Student: The target is a CYTH domain-containing protein, with this sequence: MSQEIEIEVKSLVTEQAFHHLIQKVNYSVEHAVTQKNHYFETADFILKSKRSALRIREKEGNYTLTLKEPNNKPEQEGLLETHQMLSLNEAEHAINTGELPSGEVCEQLMQLGVNVDSLTYLGTLTTSRIEGEYENGILCFDKSTYLDQVDYEVEFEGSTLSHAQSVIENLLTSANLSQAPTPNKVERFFDRKQQLSS

The starting design is a 77-residue minibinder: SRRFSKESRQELAYIQMLFDLSDSFFQEIVKKIREAADKHPDLSVDDQAEAFVEIYENGAFSSGAQLLQAFIEKYLQ

Co-folded model of the target and the binder:
Amino acid sequence: MSQEIEIEVKSLVTEQAFHHLIQKVNYSVEHAVTQKNHYFETADFILKSKRSALRIREKEGNYTLTLKEPNNKPEQEGLLETHQMLSLNEAEHAINTGELPSGEVCEQLMQLGVNVDSLTYLGTLTTSRIEGEYENGILCFDKSTYLDQVDYEVEFEGSTLSHAQSVIENLLTSANLSQAPTPNKVERFFDRKQQLSS
Amino acid sequence: SRRFSKESRQELAYIQMLFDLSDSFFQEIVKKIREAADKHPDLSVDDQAEAFVEIYENGAFSSGAQLLQAFIEKYLQ
């Protein structure tokens, strides 16, 4: 009772199903919230090889540089995230040139063994999210645009595995769909970027 | 009870990143992996972490919830 587990289930869907489901649950596209993730990497994808990711998130006028990496402390499982707030000028400079401002993220990149001077801006993933209460949880509709791709995703967050899975299955079945494999947005971005590079 | 190796921790953290799992849900996954190792004394916590990752690699899961359920069915039932 003092702490609840958040269970997320999701599926990629077609554009037609996406709009159909939004209308079915009577959500408003006018309440969509947009965020942008500007990804950085080396030409040979050294961050990916270290199971890490580097981005500037732009949301509601704020710019946050984040490095995600595996936690290296022996008793601590999960991700280590290093965050650094950026000014507009710092963020624009990084996006235009690949040059990151000095600070905690650059220090952590050097500890990870990354040559900071080899980082470049790779591209931007823009997500427009509509969300609301649904079936005692949170239902989200994400339209994501990145590189040459647009995809559509339905997500449901509930408190139990069986409930969350039942809700998304029922919703998708109402549109004659079954749940589809859904890598996270950052994985979809990098997979497409690598495909375009070859 | 036993510590994960560096490789196991890196693989599990990568799963957290791939499915965008909350810290609390990720810790539930870690707990289930340790429970499975306790139940199967011939397998270490690293063996069970590898088993969890293999279920991911051999399946087409849309979410971490489905992945965890598949692991529970195979190793905790």
């Amino acid at each position: 009772m003092s702490q609840e587990i958040e269970i997320e289930v999701k599926s990629l869907v077609t554009e037609q199903a996406f709009h159909h489901l939004i209308q079915k649950v009577n959500y408003s596209v006018e309440h969509a919230v947009t965020q942008k993730n500007h990804y950085f990497e080396t030409a040979d994808f050294i961050l990916k090889s270290k199971r890490s990711a580097l981005r500037i998130r732009e949301k509601e006028g704020n710019y946050t540089l984040t490095l995600k990496e595996p936690n290296n402390k022996p008793e601590q499982e999960g991700l280590l995230e290093t965050h650094q707030m950026l000014s507009l000028n710092e963020a624009e400079h990084a996006i235009n040139t690949g040059e990151l401002p000095s600070g905690e993220v650059c220090e952590q990149l050097m500890q990870l063994g990354v040559n900071v001077d080899s980082l470049t801006y790779l591209g931007t993933l823009t997500t427009s999210r509509i969300e609301g209460e649904y079936e005692n949880g949170i239902l989200c509709f994400d339209k994501s645009t990145y590189l040459d791709q647009v995809d559509y995703e339905v997500e449901f967050e509930g408190s139990t595995l069986s409930h969350a899975q039942s809700v998304i299955e029922n919703l998708l079945t109402s549109a004659n769909l079954s749940q589809a494999p859904t890598p996270n947005k950052v994985e979809r971005f990098f997979d497409r970027k690598q495909q375009l590079s070859s | 009870s036993r510590r994960f190796s560096k490789e196991s921790r890196q693989e599990l953290a990568y799963i957290q990143m791939l499915f965008d799992l909350s810290d609390s849900f990720f810790q539930e996954i870690v707990k289930k992996i340790r429970e499975a190792a306790d139940k199967h004394p011939d397998l270490s916590v690293d063996d069970q972490a590898e088993a969890f990752v293999e279920i991911y690699e051999n399946g087409a899961f849309s979410s971490g919830a489905q992945l965890l359920q598949a692991f529970i069915e195979k190793y905790l039932q």

Where does it sit?

Tutor: Against target strands and loops, including I5, I7, R51 and the stretch from K68 to L79. Every structure here, and every call on whether binding rises, falls or holds, is computed rather than measured.

Student: Each candidate mutates the incumbent, the best binder so far. Is R9->S enhancing, neutral or detrimental for affinity?

Tutor: Strongly detrimental, by prediction. In helix 1, the arginine hydrogen-bonds to the backbone of target N72. Serine only grazes target Q76 and E77, and is probably too short to hold this loop.

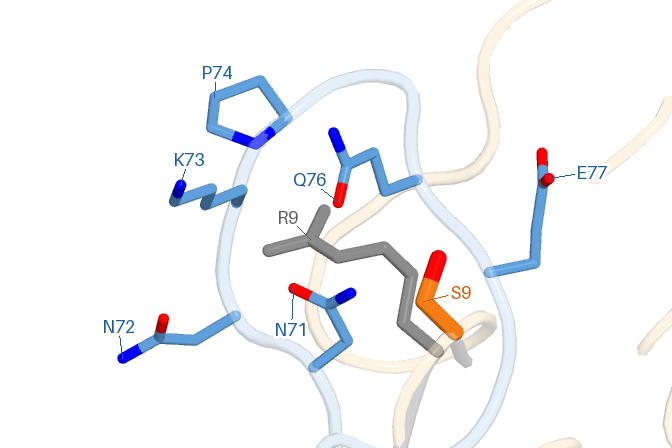
R9->S near target N72, Q76 and E77, with the old side chain gray, the new one orange and target residues blue. In every panel, a dashed line is a polar contact in that particular model; a bond that most other predictions lack is treated as absent in the text.

Student: What's the binding outcome of A13->G?

Tutor: A large predicted reduction. This helix 1 alanine rests against target P70 and G78, whereas glycine just brushes target G78 and L79. Removing the methyl likely leaves a gap and loosens the helix.

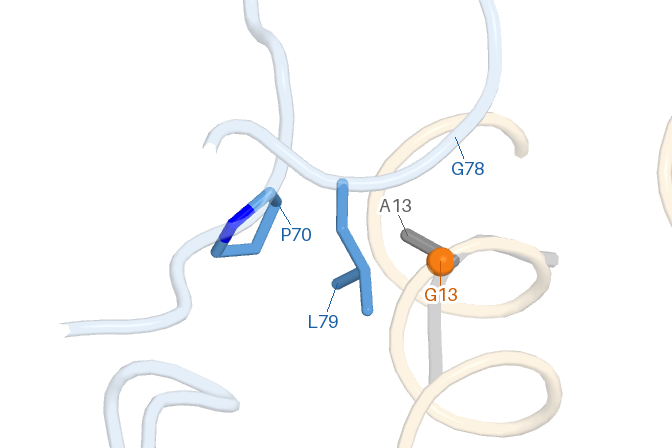
A13->G beside target P70, G78 and L79.

Student: What's the verdict on V45->A?

Tutor: Favourable: predicted binding improves, and this candidate becomes the incumbent. Neither residue at this helix 3 position makes lasting contact with the target. Binder R9 newly leans on target E77, but the contacts offer no clear explanation.

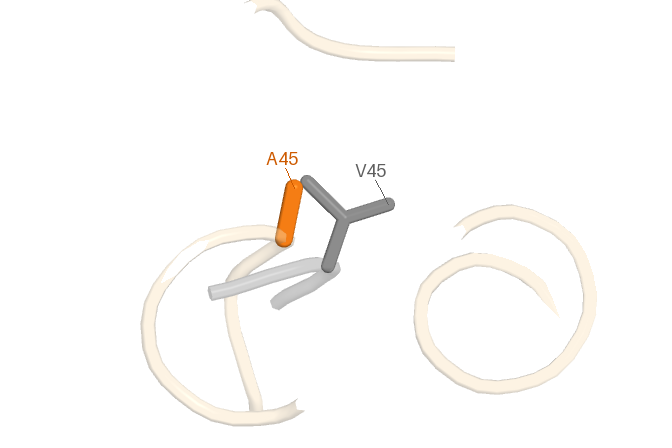
V45->A, with no target residue near enough to draw.

Student: Is S63->N an improvement or a regression over the incumbent?

Tutor: A predicted regression. The loop serine hydrogen-bonds to the backbone of target E8; asparagine lies against target K10 instead. Binder L18, F19 and A65 also lose packing, so the larger side chain may disturb how the binder sits.

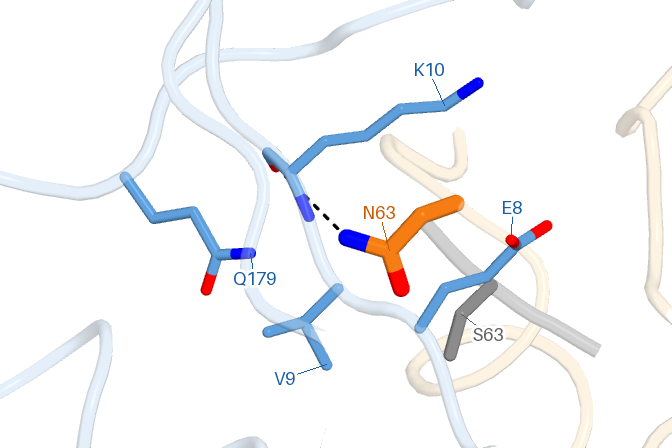
S63->N near target E8, V9 and K10.

Student: Which direction does binding move with Q48->F?

Tutor: Upward in the prediction, so the incumbent now carries V45->A + Q48->F. This position is also in helix 3, and neither side chain holds a target contact. Phenylalanine might stabilise the binder's own fold, but that is conjecture.

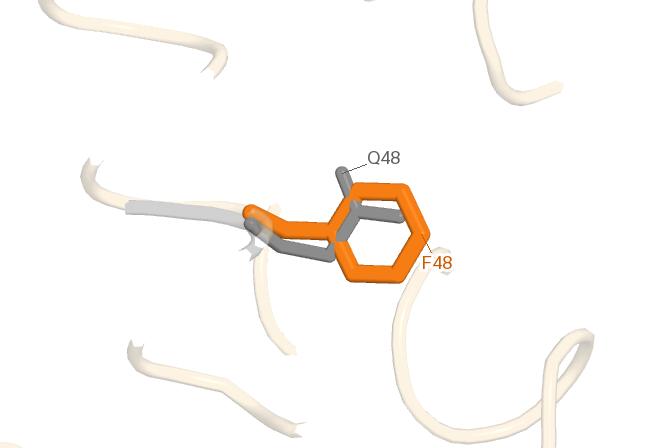
Q48->F, with no target residue within drawing range.

Student: How would you classify the effect of S62->K?

Tutor: Strongly detrimental to modelled affinity. This loop serine hydrogen-bonds through its backbone to target K10, and also bonds to the backbone of target T182. Lysine loses both bonds, lying along target P181 to P183 and forming a salt bridge with E187. The new charge pair apparently cannot replace the serine's close fit.

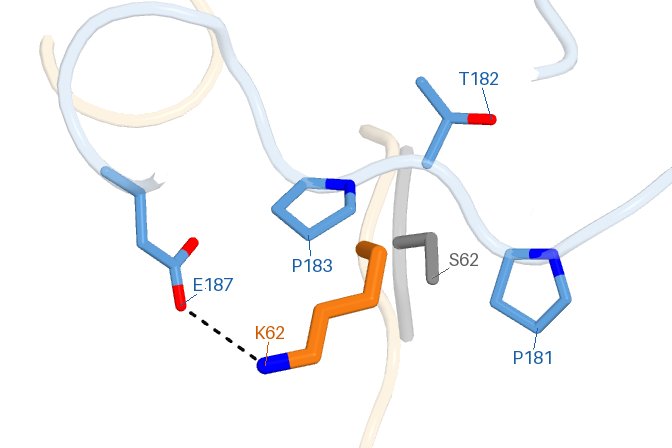
S62->K near target P181, T182, P183 and E187, with the old binder laid onto the new pose.

Student: What happens to binding with R3->S?

Tutor: No meaningful shift is predicted, so the incumbent keeps R3. This loop arginine forms a salt bridge with target E75 in the starting design, but only skims target P74 and E75 in the incumbent. Serine gives up that touch, which seems to contribute little.

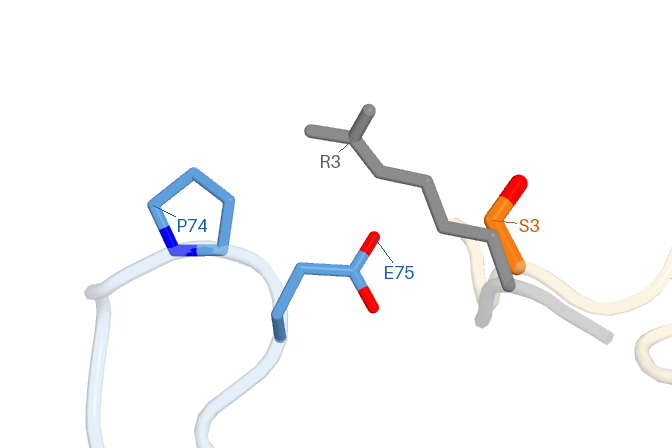
R3->S near target P74 and E75.

Student: And the verdict on Y14->D?

Tutor: Unfavourable, with much weaker predicted binding. The helix 1 tyrosine lies against target R51. Aspartate keeps contact and adds a salt bridge, but binder E11 loses its own bridge to that arginine, and binder Q10 and A13 lose their packing against target P70. The broad ring may seat this helix in a way a small acid cannot.

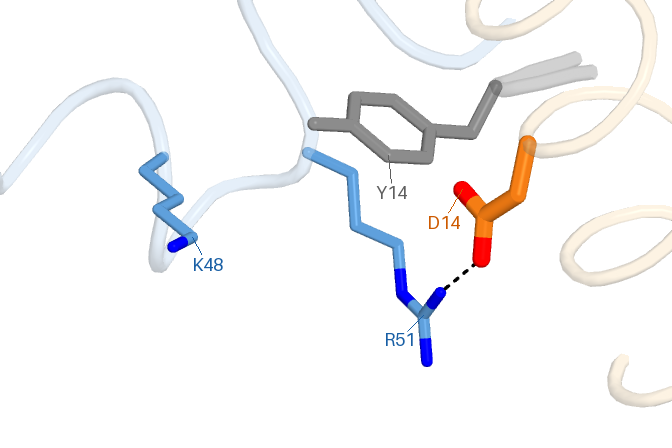
Y14->D beside target K48 and R51.

Student: On the present incumbent, is A13->G an improvement or a regression?

Tutor: A computed regression. Alanine here nestles against target P70, G78 and L79, while glycine hardly reaches the latter two. Losing in both backgrounds suggests that the methyl itself is useful.

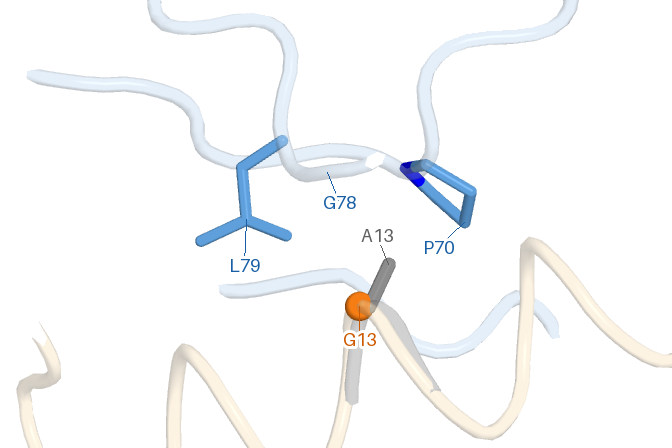
A13->G with target P70, G78 and L79.

Student: Which way does binding go with Q66->L?

Tutor: Downward, in the model. The helix 4 glutamine touches target L161 and hydrogen-bonds to target Q165. Leucine keeps the packing but has no polar group for the bond, and binder S62 loses its hydrogen bonds too. Those polar links plausibly matter more than added hydrophobicity.

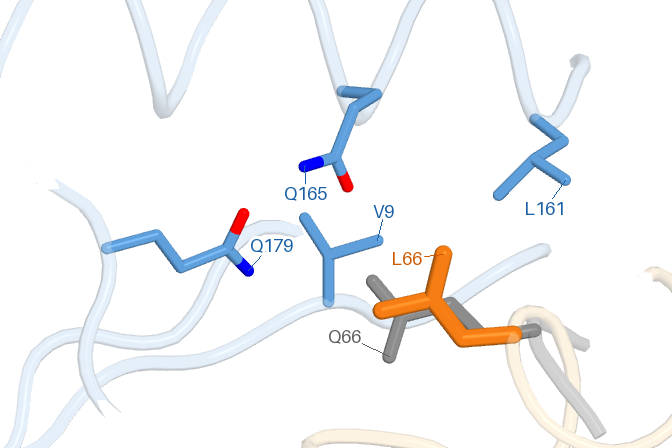
Q66->L near target L161 and Q165.

Student: Is F26->H enhancing, neutral or detrimental?

Tutor: Highly detrimental to predicted affinity. From helix 2, either ring covers target E77 and G78, and histidine adds a hydrogen bond to the latter's backbone. However, binder A13, M17 and L18 lose contact with target L79, A53 and E187, respectively, while other contacts form. The larger, nonpolar phenylalanine may better support the neighbouring packing.

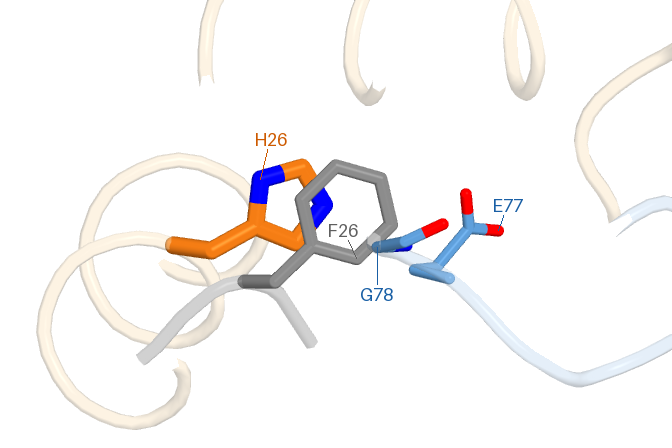
F26->H beside target E77 and G78.

Student: What's the outcome of Q10->E?

Tutor: No meaningful change in computed binding, so Q10 stays. Both side chains reach from helix 1 to target P70, and glutamate adds a salt bridge with target R51. Binder E11 already pairs with that arginine, so another acid may gain too little to repay shedding its water.

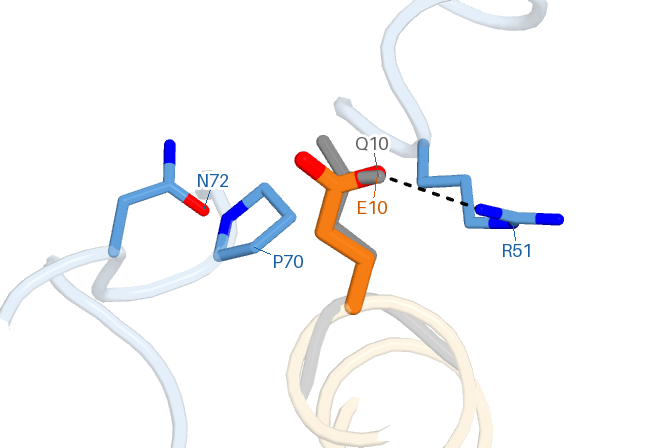
Q10->E near target R51, P70 and N72.

Student: What's the verdict on V30->M?

Tutor: Neutral. Predicted binding is about the same, and the incumbent stands. Either helix 2 residue rests on target E77. With methionine, binder F4 loses contact with target E77, and binder E28 with target I5, apparently at little cost.

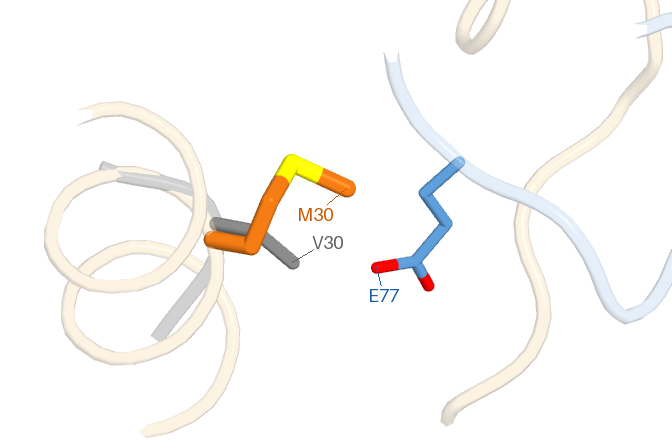
V30->M beside target E77.

Student: With F48 now in the binder, is S63->N an improvement or a regression?

Tutor: A large predicted regression. Asparagine again trades the hydrogen bond to target E8's backbone for contact with target K10, and binder L18 and F19 again lose packing against target E187 and N184. New bonds from binder S22 and S24 to target E6's backbone do not appear to compensate.

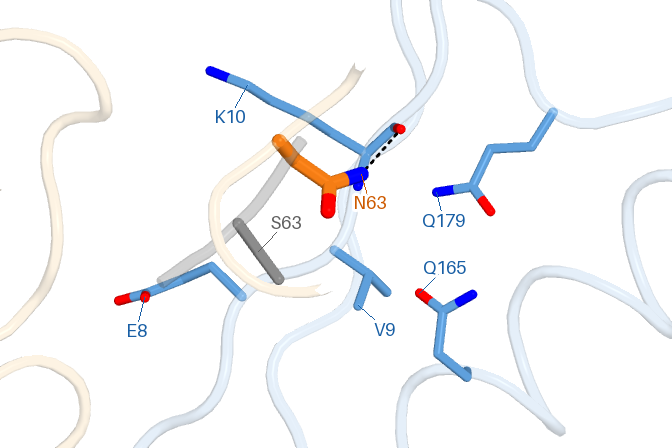
S63->N with target E8, V9 and K10.

Student: Which direction does binding move with F25->R?

Tutor: Sharply downward, by prediction. The helix 2 phenylalanine lies across target I5 and E6. Arginine replaces that packing with a salt bridge to target E6, and binder E28 also loses contact with target I5. Covering the isoleucine with a nonpolar ring is probably worth more than pairing charges.

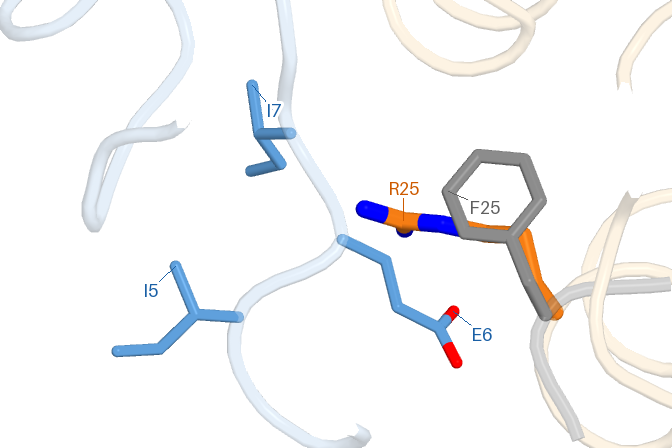
F25->R near target I5, E6 and I7.

Student: Which design comes out best overall?

Tutor: The one carrying V45->A + Q48->F, predicted to bind far better than the start: SRRFSKESRQELAYIQMLFDLSDSFFQEIVKKIREAADKHPDLSADDFAEAFVEIYENGAFSSGAQLLQAFIEKYLQ

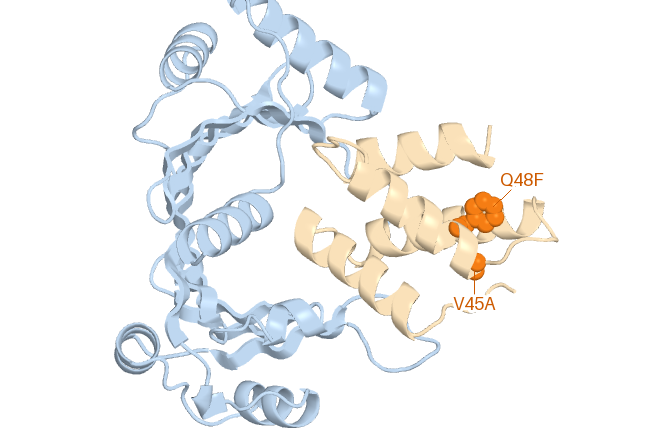
The whole final complex, with the target pale blue, the binder pale orange and the side chains of V45->A + Q48->F as orange spheres.

Student: So what does this target want from a binder?

Tutor: The predictions favour close packing from binder helices 1 and 2: alanine at 13 against target P70, G78 and L79, tyrosine at 14 against target R51, and phenylalanines at 25 and 26 against target I5 and E77, respectively. They favour long arginine over serine at binder position 9, small serines at 62 and 63 for bonding to the target backbone, and glutamine at 66 for target Q165. Binder M17 and L18 also sit in the interface, but are untested.

Binder positions 3, 10 and 30 tolerate the mutations tried, and both gains come away from the interface, with alanine at 45 and phenylalanine at 48. The predictions argue against glycine at 13, against enlarging the serines at 62 and 63, and against giving up an interface tyrosine or phenylalanine for a new salt bridge or hydrogen bond.